# Fitting a helical minibinder to a STAS domain

A protein surface that mixes oily side chains with charged ones poses a chemical problem. Covering the oily groups is favorable, but stripping water from their charged neighbors is costly unless the binder supplies new partners. The target here, a STAS domain-containing protein from Umezawaea, presents such a surface across strands, loops and a helix.

Target sequence: MSDVKRGLSPVTMFLDDEAVITVSGALDATTAPDFKRMVTDFFELADRPDTDVLTLDLSSVSACDQAARDLVRYAQSICSDRSMALRVVPSAPVSRALTKH

Starting minibinder, 94 residues: GEEEAKRRLDEAIEEYPASGYSPESARRLLDAYLEYIGRVRSPRGQRIAAGNYFFRLLYAPEEVYREYLGKARELARRNPEAARFLRIVERRDA

Structure prediction before any mutation:
Amino acid sequence: MSDVKRGLSPVTMFLDDEAVITVSGALDATTAPDFKRMVTDFFELADRPDTDVLTLDLSSVSACDQAARDLVRYAQSICSDRSMALRVVPSAPVSRALTKH
Amino acid sequence: GEEEAKRRLDEAIEEYPASGYSPESARRLLDAYLEYIGRVRSPRGQRIAAGNYFFRLLYAPEEVYREYLGKARELARRNPEAARFLRIVERRDA
């Protein structure tokens, strides 16, 4: 098991009407699998959150590539299957990656 | 009761990121979840709280994870849905 899994980014915070997954640091091909797994684990452990919205807070992501788009698509797919809305809070690098074709 | 346990849980949820995700605030958060799980009356509320407890445990620092794994096993014996969650969390050790 890699040290990345054990020392990885900050934990999901729940408020009454909101589920938030916060990610910081670099979001790229080396880190994206761990973030995707975190999203999967969240939904596997919480059969249905006590909210209709998941917030993916990427505002502290300092560097990213196309993996940011892949992570957002992955999270959106799961949210759609569960009739939840996805809200993304980007950083500047993430905003640029999400608006590219 | 349930209301007070919920208020303490909400405080711990806010404190954890405010502390920079310190091990000590992680311990307080896990304790608050366990207390709320013991007080919440609705089956849905109990399941949601248990799932969040196990998620926080899965991603806890190693020392906190080891410290709270035994309590997670106790919870799984008393809460049938928690047994499913425990299997997911125990993959961390696989």

All structures and binding outcomes here are computed predictions, with nothing measured in an assay. Each variant is made from the best design so far, the incumbent, and its substitutions carry forward only if it takes the incumbent's place.

## 1. E63P

Problem: What is the expected effect of E63P on binding?

Solution: Essentially none, so the starting design remains the incumbent. Neither glutamate nor proline at this position in binder helix 4 makes lasting contact with the target.

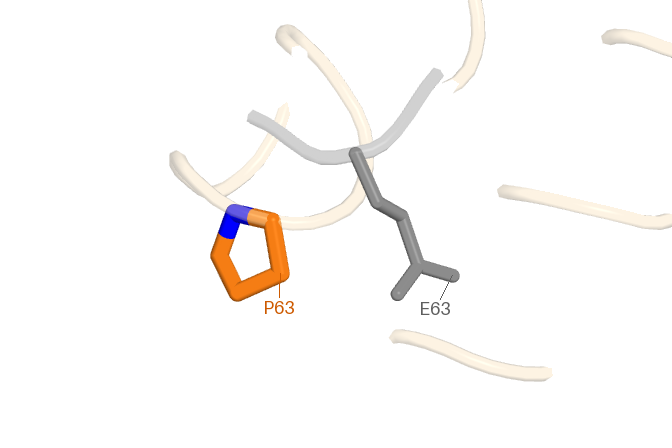
E63P, with the old side chain gray and the new one orange; target residues, blue in close-ups, are too distant to appear. Dashes in these pictures mark polar contacts in a single prediction; the text counts only contacts that most of the models share.

## 2. R91M

Problem: Is the R91M variant predicted to outperform the incumbent?

Solution: No, it falls far short and is discarded. Arg91 in binder helix 5 only grazes target Glu44, yet with methionine the binder cannot be placed reliably. Losing a positive charge near an acidic patch may matter, but so slight a contact does not explain so large a drop.

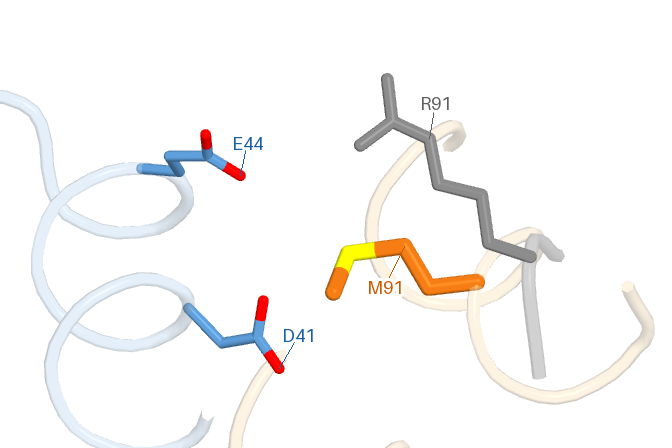
R91M laid onto the earlier design's pose, with target Asp41 and Glu44.

## 3. F85A

Problem: Is F85A deleterious to predicted binding?

Solution: No, it is advantageous, and this variant becomes the incumbent. Phe85 in binder helix 5 rests against target Leu45, which alanine hardly reaches. Binder Arg84 gains a hydrogen bond to that leucine's backbone, binder Arg92 meets target Arg37 despite their like charges, and binder Tyr16 leaves target Val11. Removing the bulky ring may let the helix settle more comfortably.

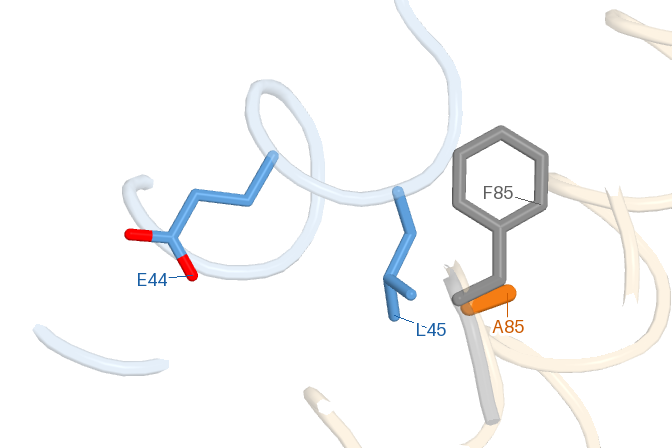
F85A with target Glu44 and Leu45.

## 4. G51R

Problem: Which way does modelled affinity move with G51R?

Solution: It stays about level, so Gly51 remains in binder helix 3. Glycine skims target Leu45 and Ala46, whereas arginine lies against both and hydrogen-bonds to the latter's backbone. The pose shifts: binder Arg44 bonds to the backbone of target Asp16, and binder Arg47 trades its salt bridge from target Asp47 to Asp50. New contacts need not bring a net gain.

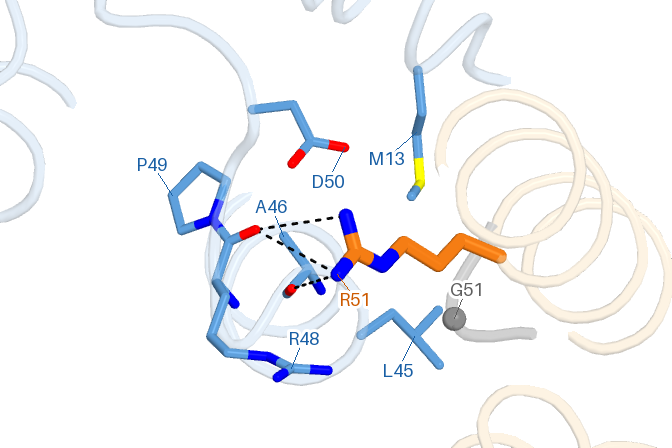
G51R with target Met13, Leu45, Ala46, Arg48, Pro49 and Asp50.

## 5. E63P

Problem: With Ala85 now in the binder, does E63P weaken or strengthen predicted binding?

Solution: Neither, and the incumbent stands. This helix 4 position again forms no persistent target contact with either side chain.

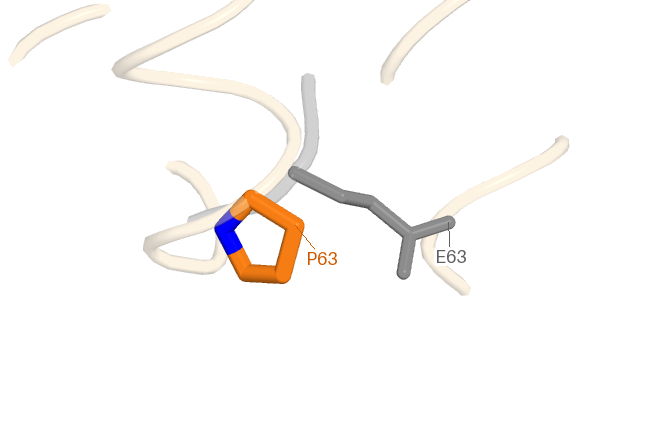
E63P, with no target residue near enough to draw.

## 6. Y65R and R92K

Problem: What effect should we expect from Y65R with R92K?

Solution: They are expected to diminish binding, and both are dropped. Arg92 in binder helix 5 leans on target Arg37 and forms a salt bridge with target Asp41; lysine keeps neither contact. Binder position 65 stays off the target either way, while binder Arg84 loses its bond to target Leu45. Arginine's broad, flat tip may fit where lysine cannot, though the paired substitutions leave the cause open.

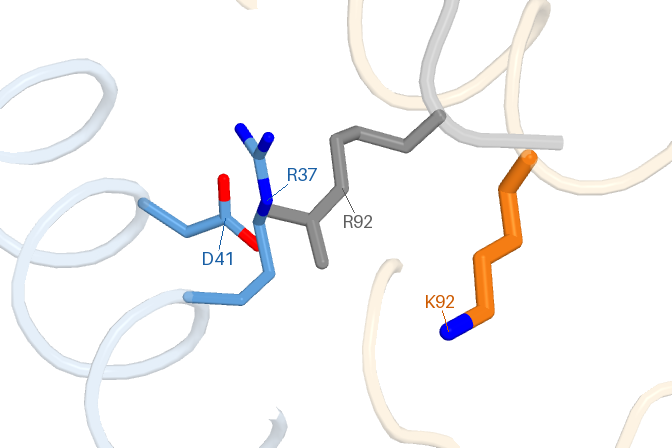
R92K with target Arg37 and Asp41.

## 7. Y33L

Problem: Does the Y33L variant beat the incumbent in computed binding?

Solution: No, it is on par and is not kept. Tyr33 in binder helix 2 brushes target Met13, and leucine gives up that touch at no apparent cost.

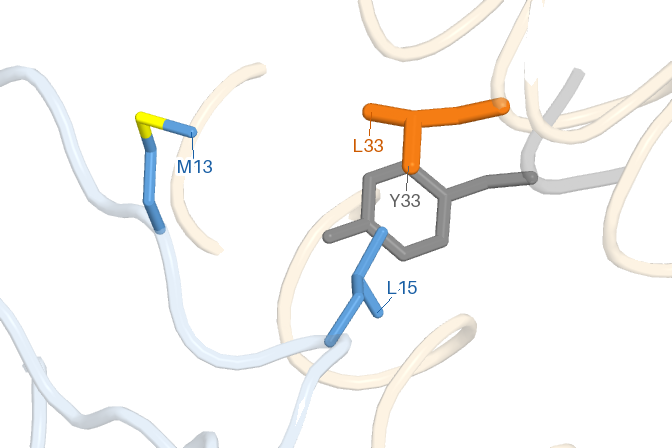
Y33L with target Met13 and Leu15.

## 8. F54E and A85L

Problem: Are F54E and A85L together predicted to harm binding?

Solution: Yes, severely, so the incumbent stays. Binder Phe54 in helix 3 and Ala85 in helix 5 both lightly touch target Leu45, and the variant has no dependable bound arrangement. A charge beside that oily leucine, renewed bulk at binder position 85, or both could be responsible.

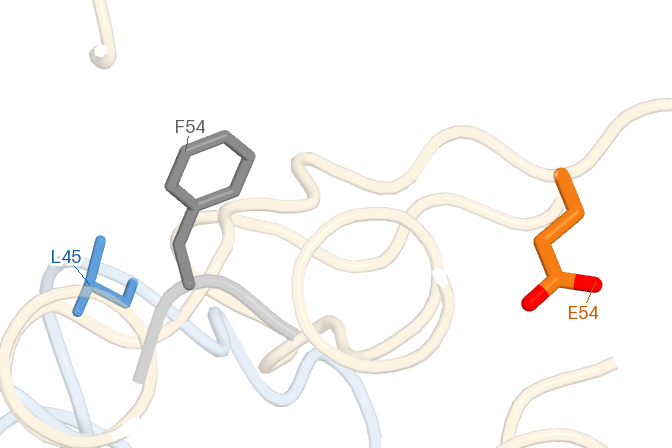
F54E laid onto the earlier design's pose, with target Leu45.

## 9. Y59V

Problem: In which direction does Y59V send predicted affinity?

Solution: Steeply downward, and it is rejected. Tyr59 in binder helix 3 presses against target Met38 and Asp41 and hydrogen-bonds to the aspartate. With valine, the binder's placement becomes uncertain. Valine lacks both the ring's reach and the hydroxyl, and suits helices less well, so several losses may combine.

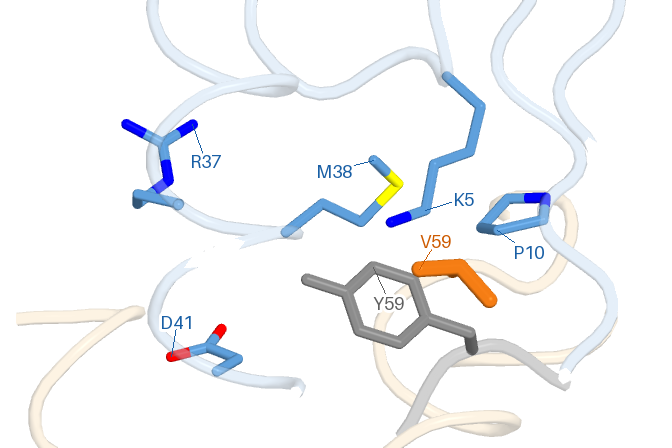
Y59V with target Lys5, Pro10, Arg37, Met38 and Asp41.

## 10. R56L

Problem: Does R56L loosen or tighten modelled binding?

Solution: Neither, so Arg56 stays in binder helix 3. It donates a hydrogen bond to the backbone of target Val11, while leucine finds no regular partner. Binder Arg84 also loses its bond to target Leu45. These bonds may be worth little, or their loss may be offset as binder Arg92's charge moves away from target Arg37.

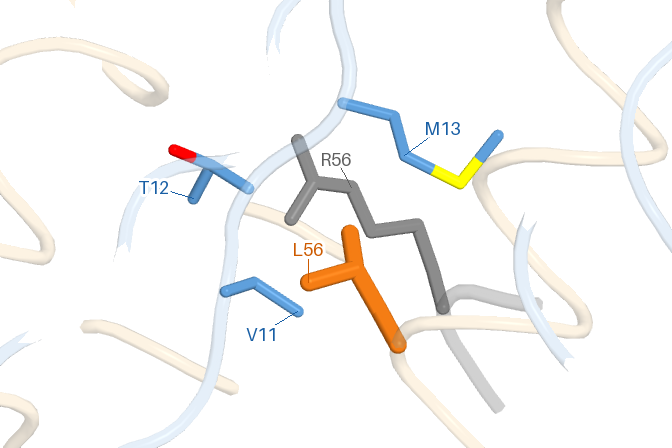
R56L with target Val11, Thr12 and Met13.

## 11. L58E and Y65Q

Problem: In brief, what are L58E and Y65Q expected to do to binding?

Solution: Diminish it, and neither carries forward. Leu58 in binder helix 3 sits against target Asp41, whereas glutamate merely grazes target Arg37. Binder position 65 stays out of contact, and binder Asn52 and Tyr59 pick up target Phe14 and Lys5, respectively. Repulsion between the new glutamate and the target's aspartate is plausible, but L58E is not tested alone.

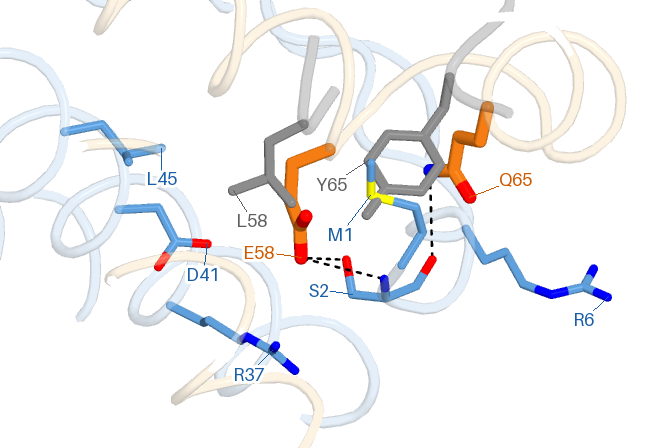
L58E and Y65Q with target Met1, Ser2, Arg6, Arg37, Asp41 and Leu45.

## 12. F55S

Problem: Is it fair to say that F55S outperforms the incumbent in predicted binding?

Solution: No, it underperforms and is set aside. Phe55 in binder helix 3 nestles among target Val11, Met38, Asp41, Phe42 and Leu45, and the serine variant has no trustworthy pose. A small polar side chain probably leaves this largely hydrophobic patch unfilled.

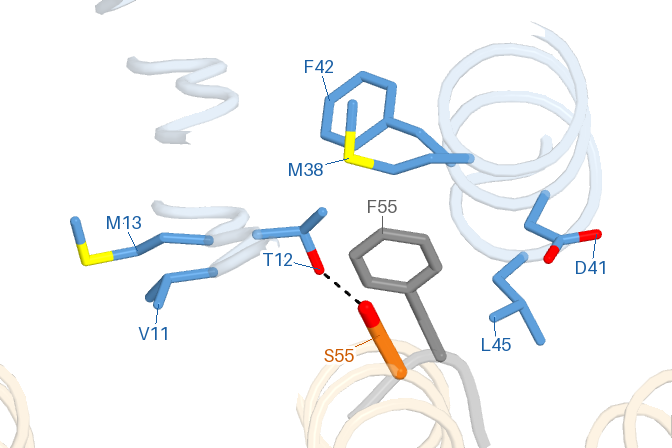
F55S with target residues including Val11, Met38, Asp41, Phe42 and Leu45.

## 13. I13V and R44Q

Problem: Is combining I13V with R44Q deleterious to computed binding?

Solution: No, it is neutral, and the incumbent holds. In binder helix 1, Ile13 contacts target Phe14, while valine just reaches target Thr12. In binder helix 3, glutamine replaces Arg44's salt bridge to target Asp50 with faint touches on that residue and target Pro49. Neither original contact appears essential.

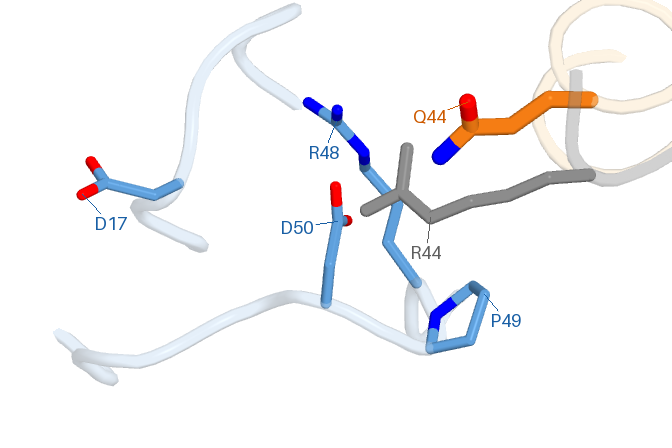
R44Q with target Asp17, Arg48, Pro49 and Asp50.

## 14. R47P and Y65L

Problem: Where does predicted affinity go with R47P and Y65L?

Solution: Downward, so both are left behind. Arg47 in binder helix 3 forms a salt bridge with target Asp47; proline only skims target Arg48. Binder position 65 remains uninvolved, and binder Arg84 loses its bond to target Leu45. Proline may distort the helix as well as removing a charge, but its effect cannot be separated from Y65L's.

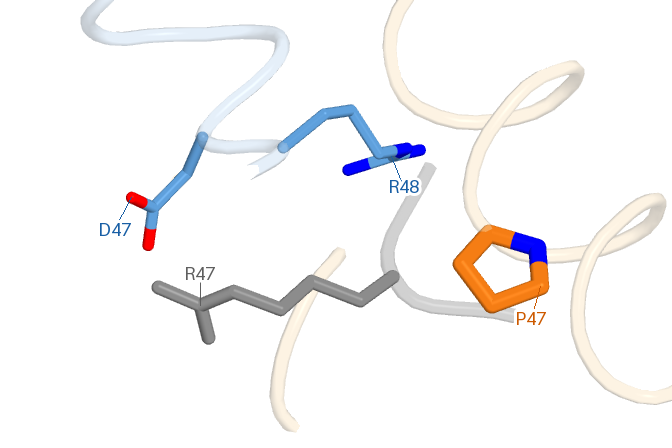
R47P with target Asp47 and Arg48.

## 15. K6R and I13V

Problem: Do K6R and I13V strengthen or weaken modelled binding?

Solution: It holds steady, and the incumbent is unchanged. In binder helix 1, position 6 exchanges contact with target Leu15 for a salt bridge to target Asp16, while position 13 lets go of target Phe14 and brushes target Thr12 and Leu15. Binder Tyr16 also meets target Pro10. The gains and losses may cancel, or each may be small.

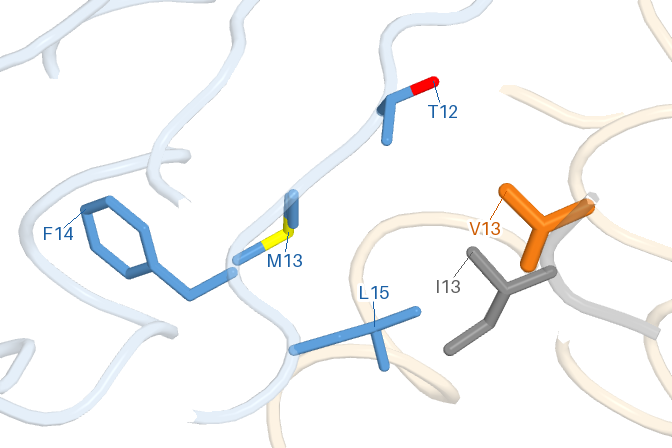
I13V with target Thr12, Met13, Phe14 and Leu15.

## 16. N52H and E63P

Problem: What is the expected effect of N52H with E63P?

Solution: They are expected to enhance binding greatly, and both enter the new incumbent. Asn52 in binder helix 3 lies against target Met13; histidine hydrogen-bonds to target Thr12 and fits against target Phe14, Phe42 and Ala46. Binder Leu9 and Tyr36 also close around target Phe14, and binder Tyr16 regains target Val11, although binder Arg47 loses its salt bridge.

Binder Pro63 stays clear of the target, and E63P alone is neutral on the same incumbent, which points to N52H. Its ring plausibly suits this spot by offering both a flat packing face and a hydrogen-bonding edge.

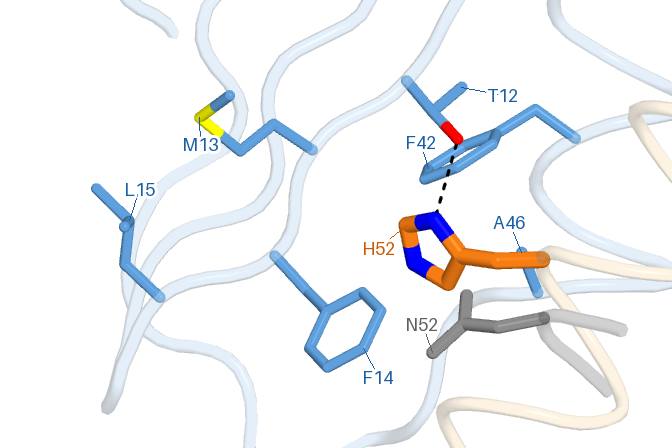
N52H with target Thr12, Met13, Phe14, Leu15, Phe42 and Ala46.

## 17. Y33F

Problem: Is the Y33F variant predicted to surpass this incumbent?

Solution: No, it fares far worse and is discarded. Tyr33 in binder helix 2 lightly touches target Thr12 and Phe14, and phenylalanine holds neither. Binder Arg56 loses a hydrogen bond to the backbone of target Pro10, while binder Tyr21, Arg44 and Arg47 gain contacts. These changes do not readily explain the large drop. Y33L also removes the hydroxyl and is neutral in an earlier incumbent, so any need for that group presumably depends on context.

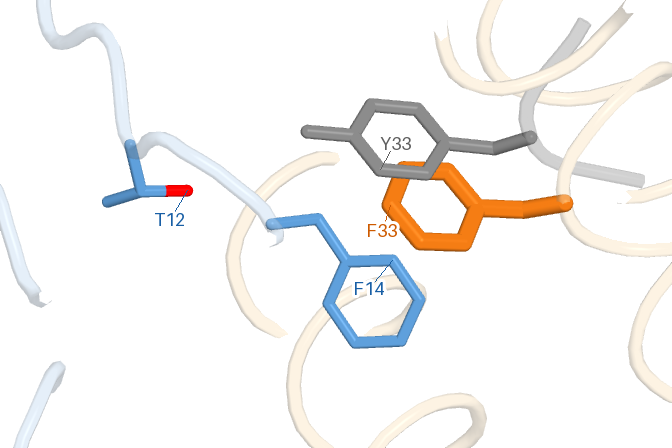
Y33F with target Thr12 and Phe14.

## The resulting design

The best design is variant 16, which carries N52H, E63P and F85A. It is predicted to bind far better than the starting design, with a confidently modelled interface.

Its sequence: GEEEAKRRLDEAIEEYPASGYSPESARRLLDAYLEYIGRVRSPRGQRIAAGHYFFRLLYAPEPVYREYLGKARELARRNPEAARALRIVERRDA

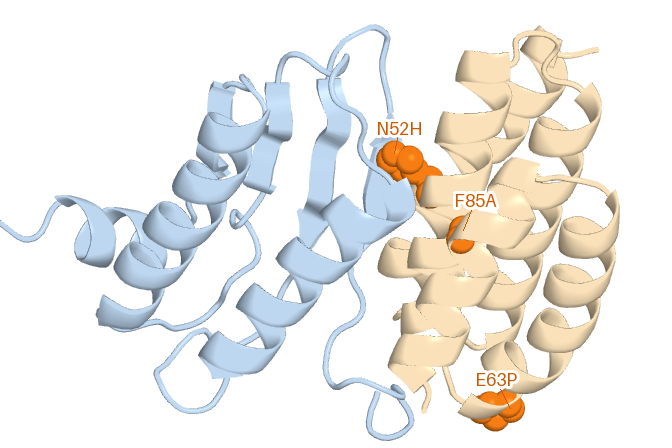
The whole complex, with the target pale blue, the binder pale orange and the side chains from N52H, E63P and F85A as orange spheres.

## What this target wants

The predictions favor a row of rings on binder helix 3. Histidine at 52 pairs with target Thr12 beside target Phe14 and Phe42. Phenylalanine at 55 covers the oily patch of target Met38, Phe42 and Leu45. Tyrosine at 59 combines packing with a hydrogen bond to target Asp41. Replacing either of the last two with the smaller residues tried lowers predicted binding.

On binder helix 5, they favor small alanine over phenylalanine at 85, near target Leu45, and arginine at 91. Arginine at 92, paired with target Asp41, is probably worth keeping too. Binder Tyr33 should stay in this design, although its contacts, like those of binder Arg91, understate its predicted importance. Binder positions 6, 13, 44, 51, 56 and 63 tolerate the substitutions tried.

With less certainty, because the evidence comes from paired substitutions, the predictions argue against acidic side chains at binder positions 54 and 58, near target Leu45 and Asp41, and against proline at binder position 47.